Nanobody variants against a Saprospira PII protein

The starting design was a 126-residue nanobody (VHH) modelled against the nitrogen regulatory protein PII from Saprospira. Every complex described here was computed, so the binding outcomes are predictions rather than measurements.

Target: MNIVKSVKIEVILESIQVERFIEMLEEAGAHGYTLFGNISGKGQNGMLDHNCRAKIFANSYLFTICSEEVAQNILPQIALFLEDCSGSCFTSEVNHLKL

Starting design: QVQLVESGGGLVQAGGSLRLSCAVSGRTDSTKAMGWFRQAPGKEREFVATIGWRYGTTLYADSVKGRFTISRDTAKNMVFLQMNSLKIEDTALYYCAVLLRLGPGYFKRPENVDYWGQGTQVTVSS

Predicted starting complex, target first:
């Protein structure tokens, strides 16, 4: 049984930023991601205004699992990305069952 | 308009240290990050370090990590690069850079820089 220590990186950000964020992740060496898109609808918050021109903005959640080496390269870039926009980033140590 | 003035370059022996400064004047309220790039003769301009303006998040090129430290003074609109353990291959013209927005790959790409300084020469001798 081959268990490899890995890093799970989770990000919550505005859905409009997701495409640009994914491009950054892939350039930084991430091999994949899982995206949970947010869908516009009743109860969405943040960027709605109170006049008739209200625009619904949603957040998205995504995660990626990578080696510690790749995570060390990606995390500073995520932090710098979030300098310009709203968002959160979480990391956890996980055990990846490699077959 | 935005003007960038670098200073602190010069001649130094290998193993030595220099501190570069960059002062930003003009309208800077949109600044998202500042950084340093360098260009050696016959080579393309390459990324050295970036610092985020709001939270001070830093990013370094692998070739300088552990030897160089970027810092900022947001009240004076200045950015600094402390260069320690200098090597001959660090010889280059060093440019201060301002980024006004996040674009794809903006952290390391010269084409995403919105304003450049004139550059300050760093020469490392043996």
């Amino acid at each position: 049984m081959n268990i490899v220590k890995s890093v799970k990186i989770e990000v919550i950000l505005e859905s409009i930023q997701v495409e640009r964020f994914i491009e950054m992740l892939e350039e930084a060496g991430a091999h994949g991601y899982t995206l949970f898109g947010n869908i516009s609808g009743k109860g969405q918050n943040g960027m709605l205004d109170h006049n008739c021109r209200a625009k619904i903005f949603a957040n998205s959640y995504l995660f990626t699992i990578c080696s510690e080496e790749v995570a060390q390269n990606i995390l500073p870039q995520i932090a710098l990305f979030l300098e310009d926009c709203s968002g959160s980033c979480f990391t956890s140590e996980v055990n990846h069952l490699k077959l | 308009q935005v003007q960038l003035v670098e200073s602190g370059g010069g001649l130094v022996q290998a193993g030595g240290s220099l501190r570069l400064s960059c002062a930003v004047s003009g309208r800077t309220d949109s600044t998202k990050a500042m950084g340093w790039f360098r260009q050696a003769p016959g080579k393309e301009r390459e990324f050295v370090a970036t610092i985020g303006w709001r939270y001070g998040t830093t990013l370094y090129a692998d070739s300088v990590k552990g030897r160089f430290t970027i810092s900022r003074d947001t009240a004076k609109n200045m950015v600094f690069l402390q260069m320690n353990s200098l090597k001959i291959e660090d010889t280059a013209l060093y440019y201060c850079a301002v980024l006004l927005r996040l674009g794809p790959g903006y952290f390391k790409r010269p084409e995403n820089v919105d304003y450049w300084g004139q550059g300050t020469q760093v020469t490392v001798s043996s």

Residues are numbered sequentially along each chain, without an antibody numbering scheme. The binder sat across two helical stretches of the target. CDR2 hydrogen-bonded to target Glu83, largely through its backbone, and packed on target Gln77, Ala79 and Leu80. CDR3 reached across to target Arg20, Glu23 and Glu27, while Lys32 of CDR1 formed a salt bridge with target Asp84 in the adjoining loop. This design was the initial reference, the best so far, on which edits were made.

1. Y106G removed a CDR3 tyrosine that had no steady contact with the target. The edit yielded a binder predicted to grip about as firmly as the reference. Glycine made no steady contact either, suggesting that the ring contributed little here. The reference stood.

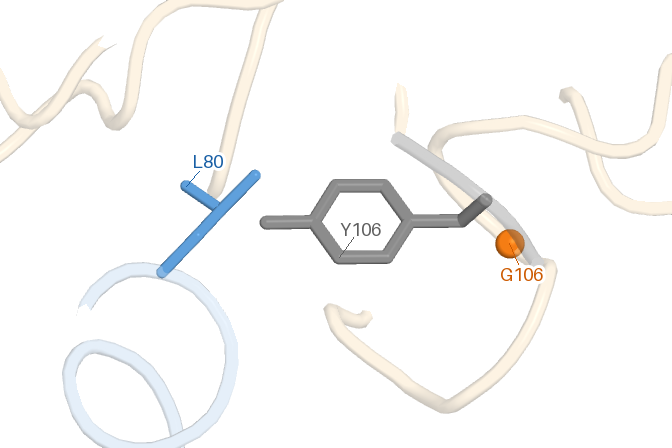
Y106G near target Leu80, with the old side chain gray, the new one orange and target residues blue, as in all the close-ups. In every panel, a dashed line is a polar contact in that particular model; only those that persist from model to model count as bonds in the text.

2. T57E, P104E and R109G came together. Thr57 had packed on target Ala79 and Leu80 and hydrogen-bonded to Glu83, Pro104 had packed on target Arg20 and Glu23, and Arg109 had paired with target Glu27. Once these edits were made, the predicted interaction was undermined, and they were dropped. No reliable pose emerged, though adding negative charge against an acidic surface was a plausible cause.

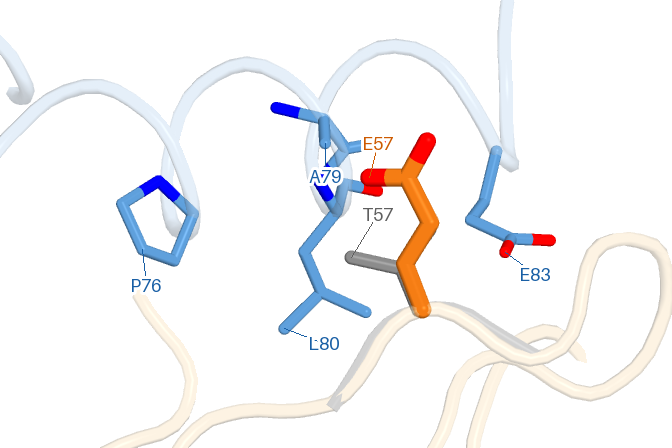
T57E beside target Pro76, Ala79, Leu80 and Glu83, with the variant laid onto the earlier pose.

3. Y55W enlarged a CDR2 residue that packed on target Glu83 and bonded to it through the backbone. The modelled hold became looser, and the reference stayed. The variant could not be placed with confidence; perhaps the indole was too bulky for this turn.

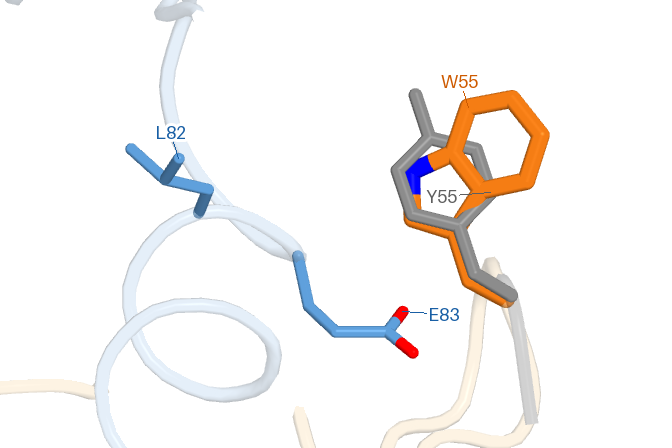
Y55W beside target Leu82 and Glu83.

4. P104Y replaced the CDR3 proline lying on target Arg20 and Glu23. It left the predicted interaction essentially unchanged. Tyrosine kept those contacts and reached target Met24, apparently to no net benefit, and was not kept.

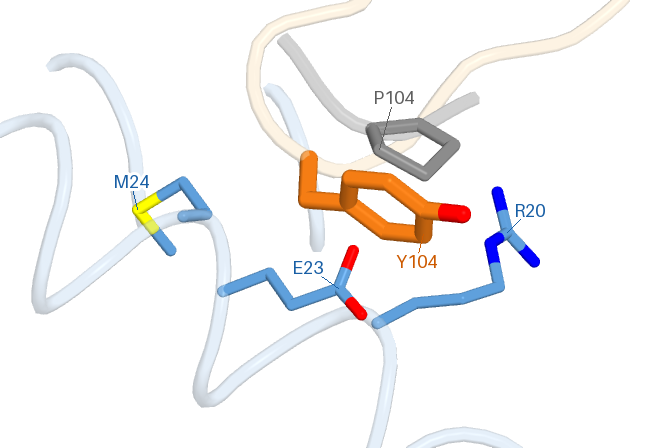
P104Y with target Arg20, Glu23 and Met24.

5. Y55K put lysine in place of the tyrosine against target Glu83. Predicted binding went up, and this variant became the reference. Lys55 kept the packing and backbone bond, binder Arg54 gained a bond to the Glu83 backbone, and binder Leu102 lost its backbone bonds to target Arg20 and Asp84. A flexible, positive side chain probably suited this acidic patch, although no new salt bridge appeared.

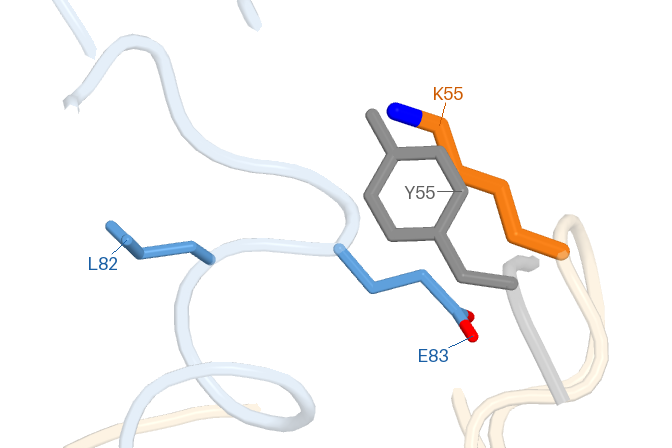
Y55K beside target Leu82 and Glu83.

6. L99F and Y106G changed CDR3, where Leu99 had no steady contact and Tyr106 now packed on target Arg20. Predicted binding was impaired, and both were discarded. Neither new residue engaged the target steadily, and binder Pro104 lost its packing on target Arg20, Phe21 and Phe81. Other CDR3 contacts formed, but the rearrangement seemed a poor trade.

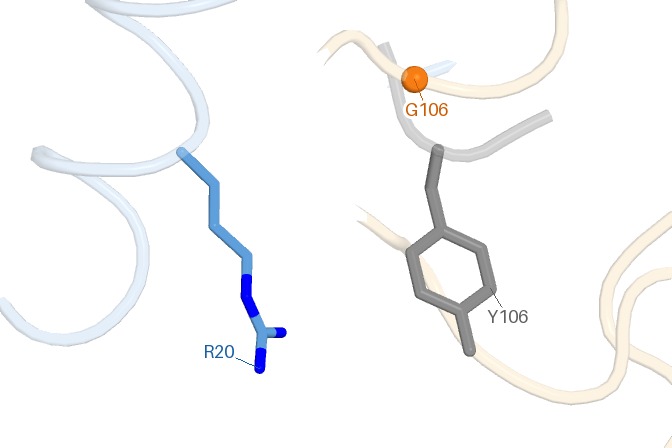
Y106G beside target Arg20.

7. T31I, Y106G and V113Y were combined; of the old residues, only Tyr106 touched the target steadily, at Arg20. They yielded a binder expected to grip more firmly, and all were carried forward. Ile31 and Tyr113 made no steady contact, and Gly106 only grazed target Met24. Elsewhere, binder Lys55 bonded to the target Glu83 backbone in place of Arg54, and binder Leu102 and Phe107 gained packing on target Phe81 and Met24, respectively. The benefit was probably indirect and could not be assigned to one edit.

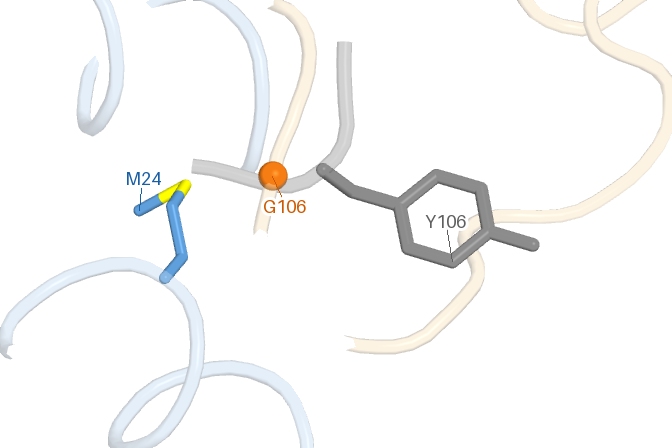
Y106G near target Met24, with the old binder laid onto the new pose.

8. G52R placed arginine at a CDR2 glycine that lightly brushed target Leu80 and Glu83. With it, the predicted interaction was severely undermined, and the reference stood. No dependable pose was found. There was probably no room for a long side chain, however suitable its charge.

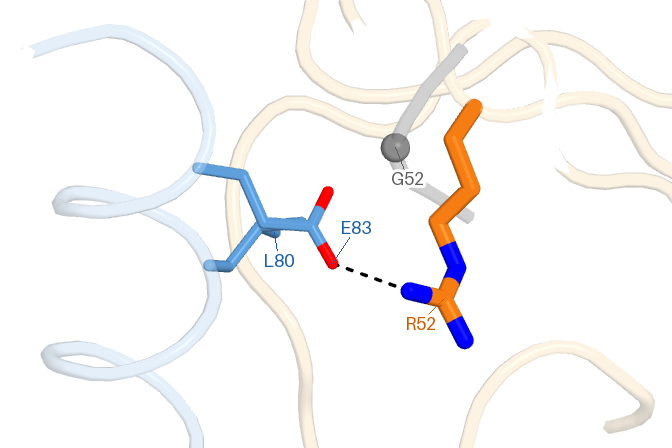
G52R with target Leu80 and Glu83.

9. R54I replaced an arginine that packed on target Asp84 and bonded to Glu83 through its backbone. The computed hold became tighter, giving a new reference. Isoleucine retained both interactions, so the charge appeared dispensable. Binder Lys32, Phe107 and Asn112 gained contacts with target Phe81, Gln77 and Glu27, respectively, suggesting that the binder had settled more favorably.

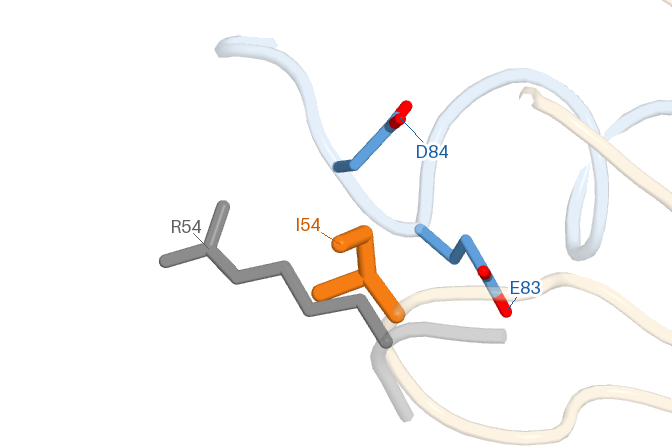
R54I with target Glu83 and Asp84.

10. L99F and G106A altered a leucine without steady contacts and a glycine that skimmed target Met24 and Glu27. Together they strengthened the predicted interaction and entered the reference. Ala106 packed on Glu27 and bonded to it through its backbone, while Phe99 made no steady contact. Binder Lys32 and Ala33 engaged target Leu80, and the Phe107 backbone bonded to target Gln77. Alanine may have steadied the loop, but its effect was not isolated.

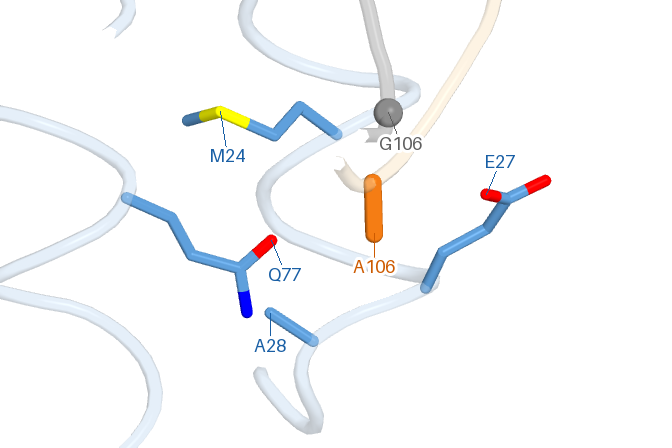
G106A among target Met24, Glu27, Ala28 and Gln77.

11. I54R, A106Y and R109K changed Ile54, against target Glu83 and Asp84, and Ala106 and Arg109, both on target Glu27. Predicted binding went down, and none was kept. Lys109 formed a salt bridge with Glu27, and Tyr106 packed more widely but lost the backbone bond. Binder Phe107 lost its packing on target Met24 and its bond to Gln77. The tyrosine may have crowded its neighbor, and arginine had already fared less well at 54.

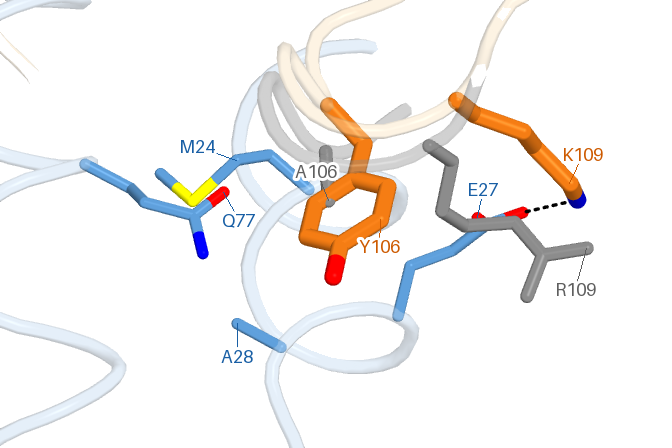
A106Y and R109K with target Met24, Glu27, Ala28 and Gln77.

12. R101F, A106D and K108H replaced residues that had, respectively, a salt bridge to target Asp84, a backbone bond to Glu27 and a hydrogen bond to Asn73. Predicted binding was greatly impaired, and the reference stayed. Asp106 and His108 bonded to target Gln77, but Phe101 made only glancing contacts. Losing the salt bridge while setting a carboxylate against Glu27 probably outweighed the new bonds.

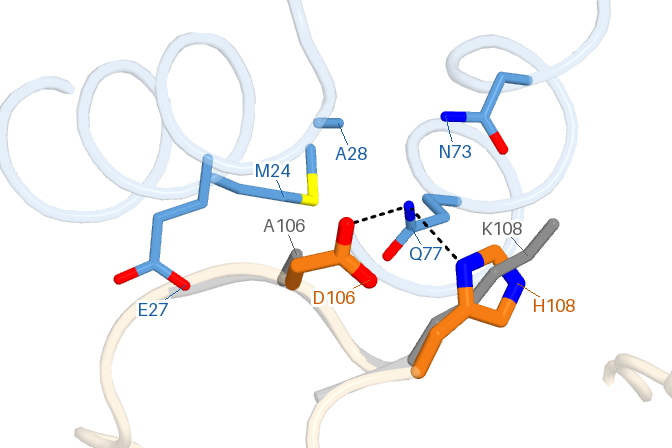
A106D and K108H with target Met24, Glu27, Ala28, Asn73 and Gln77.

13. K32V shortened the CDR1 lysine that bonded to the backbone of target Leu80 and Phe81 and paired with Asp84. It yielded a binder predicted to grip far less firmly, and was dropped. Valine scarcely reached target Glu83 and Asp84. Lysine had probably capped the helix end, where exposed carbonyls favor a positive group, and valine offered neither the reach nor the charge.

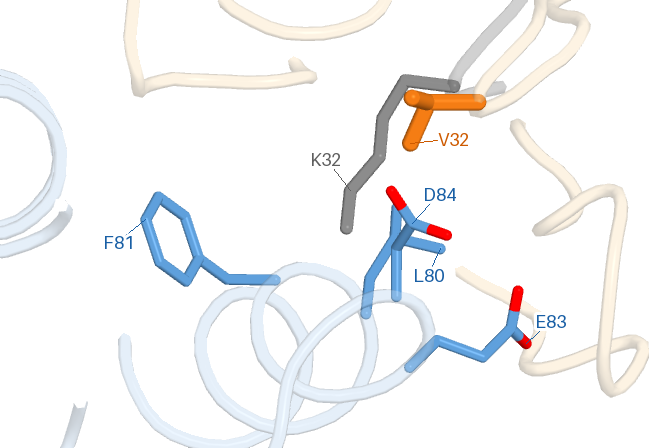
K32V with target Leu80, Phe81, Glu83 and Asp84.

14. G56P, G105D and F107Y came together. The Gly56 backbone had bonded to target Glu83, Gly105 had lain lightly against target Glu23, Met24 and Glu27, and Phe107 had packed among target Met24, Gln77, Leu80 and Phe81. The predicted interaction was badly undermined, and the edits were discarded. Without a trustworthy pose, each remained suspect: proline lacks a backbone NH, aspartate would face glutamates, and tyrosine would bring a hydroxyl into a largely hydrophobic site.

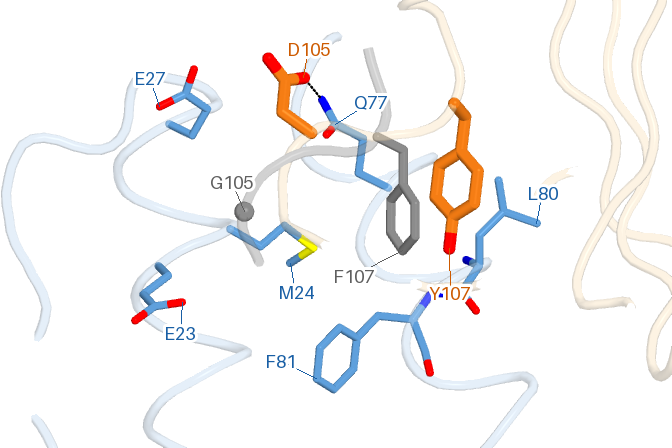
F107Y and G105D with target Glu23, Met24, Glu27, Gln77, Leu80 and Phe81.

15. K32Y replaced the lysine that engaged target Leu80, Phe81 and Asp84. The modelled hold became looser, and lysine stayed. Tyrosine still hydrogen-bonded to the target backbone there but could not form the salt bridge, which may explain why it fell short, though less severely than valine.

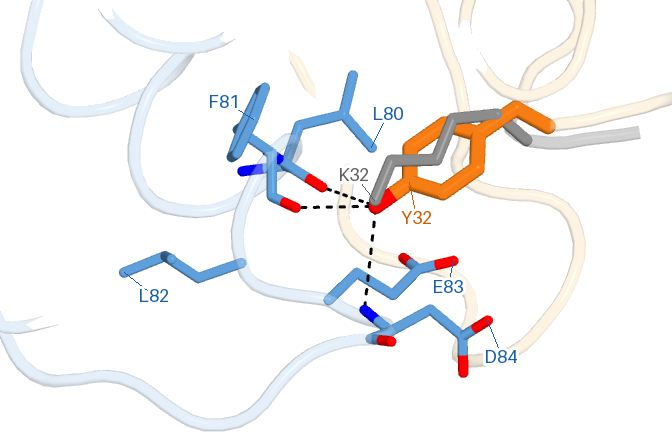
K32Y beside target Leu80, Phe81, Leu82, Glu83 and Asp84.

16. K32R, R101H and L102F changed the Lys32 and Arg101 that paired with target Asp84, and a leucine that grazed target Arg20. They weakened the predicted interaction and were not kept. Arg32 retained the salt bridge but lost the bond to the target Leu80 backbone, His101 hardly reached Asp84, and Phe102 remained marginal. Either a poorer fit at 32 or the lost salt bridge at 101 could have been responsible.

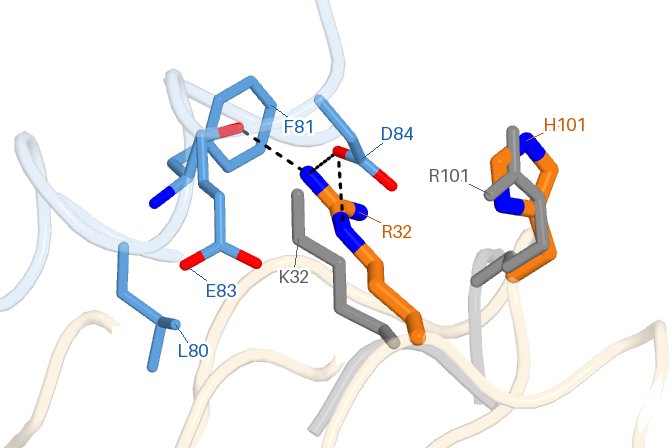
K32R and R101H with target Leu80, Phe81, Glu83 and Asp84.

17. K55G and G56N altered adjacent CDR2 residues, both hydrogen-bonded to target Glu83. Predicted binding went down sharply, and the reference stood. The binder adopted a different pose, with Gly55 just brushing target Gln77 and Asn56 brushing target Glu27 and Gln77. Disturbing the turn around Glu83 had probably removed an anchor.

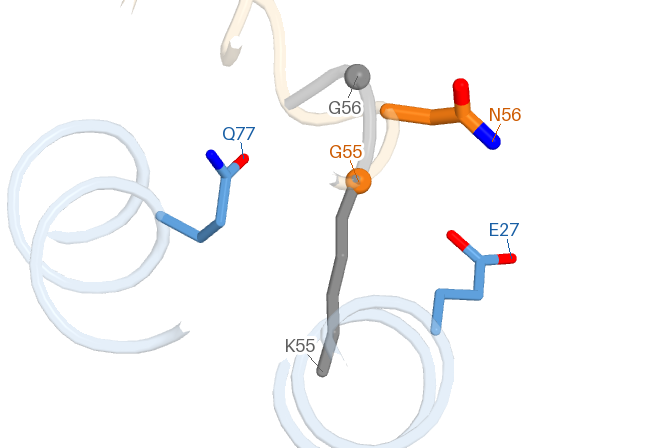
K55G and G56N near target Glu27 and Gln77, with the old binder laid onto the new pose.

The best design overall was variant 10, carrying T31I, R54I, Y55K, L99F, Y106A and V113Y. It was predicted to bind far better than the start, with a confidently modelled interface.

Final design: QVQLVESGGGLVQAGGSLRLSCAVSGRTDSIKAMGWFRQAPGKEREFVATIGWIKGTTLYADSVKGRFTISRDTAKNMVFLQMNSLKIEDTALYYCAVFLRLGPGAFKRPENYDYWGQGTQVTVSS

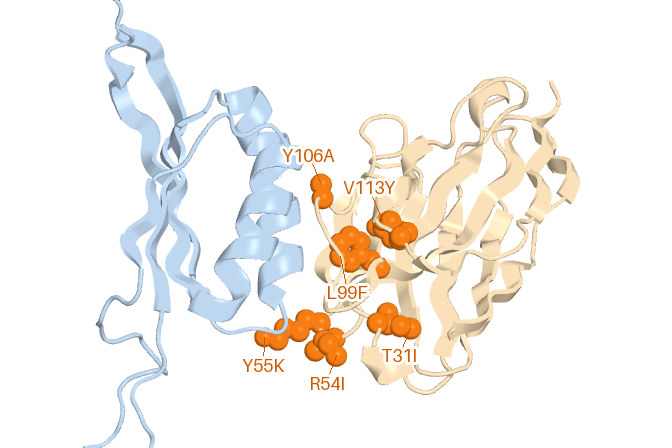
The whole final complex, with the target pale blue, the binder pale orange and side chains that differ from the start shown as orange spheres.

The predictions favored a binder anchored on target Glu83 and Asp84. Glu83 was held by the backbone of binder residues 53 to 57 and the Thr57 hydroxyl, with isoleucine preferred at 54, lysine at 55 and glycine retained at 52 and 56. Asp84 was served by positive side chains, Arg101 and especially Lys32, which also bonded to the helix-end backbone. The target surface around Met24, Gln77, Leu80 and Phe81 took hydrophobic packing from binder Phe107, helped by Ala33 and Leu59. Beside it, a small Ala106, with Arg109 and Asn112, met target Glu27.

The models argued against bulk at 52, tryptophan at 55, replacing Lys32 and disturbing the CDR2 turn. Acidic residues facing the target's carboxylates also looked unfavorable, although they were tried only alongside other edits. Extra contacts alone did not ensure better predicted binding.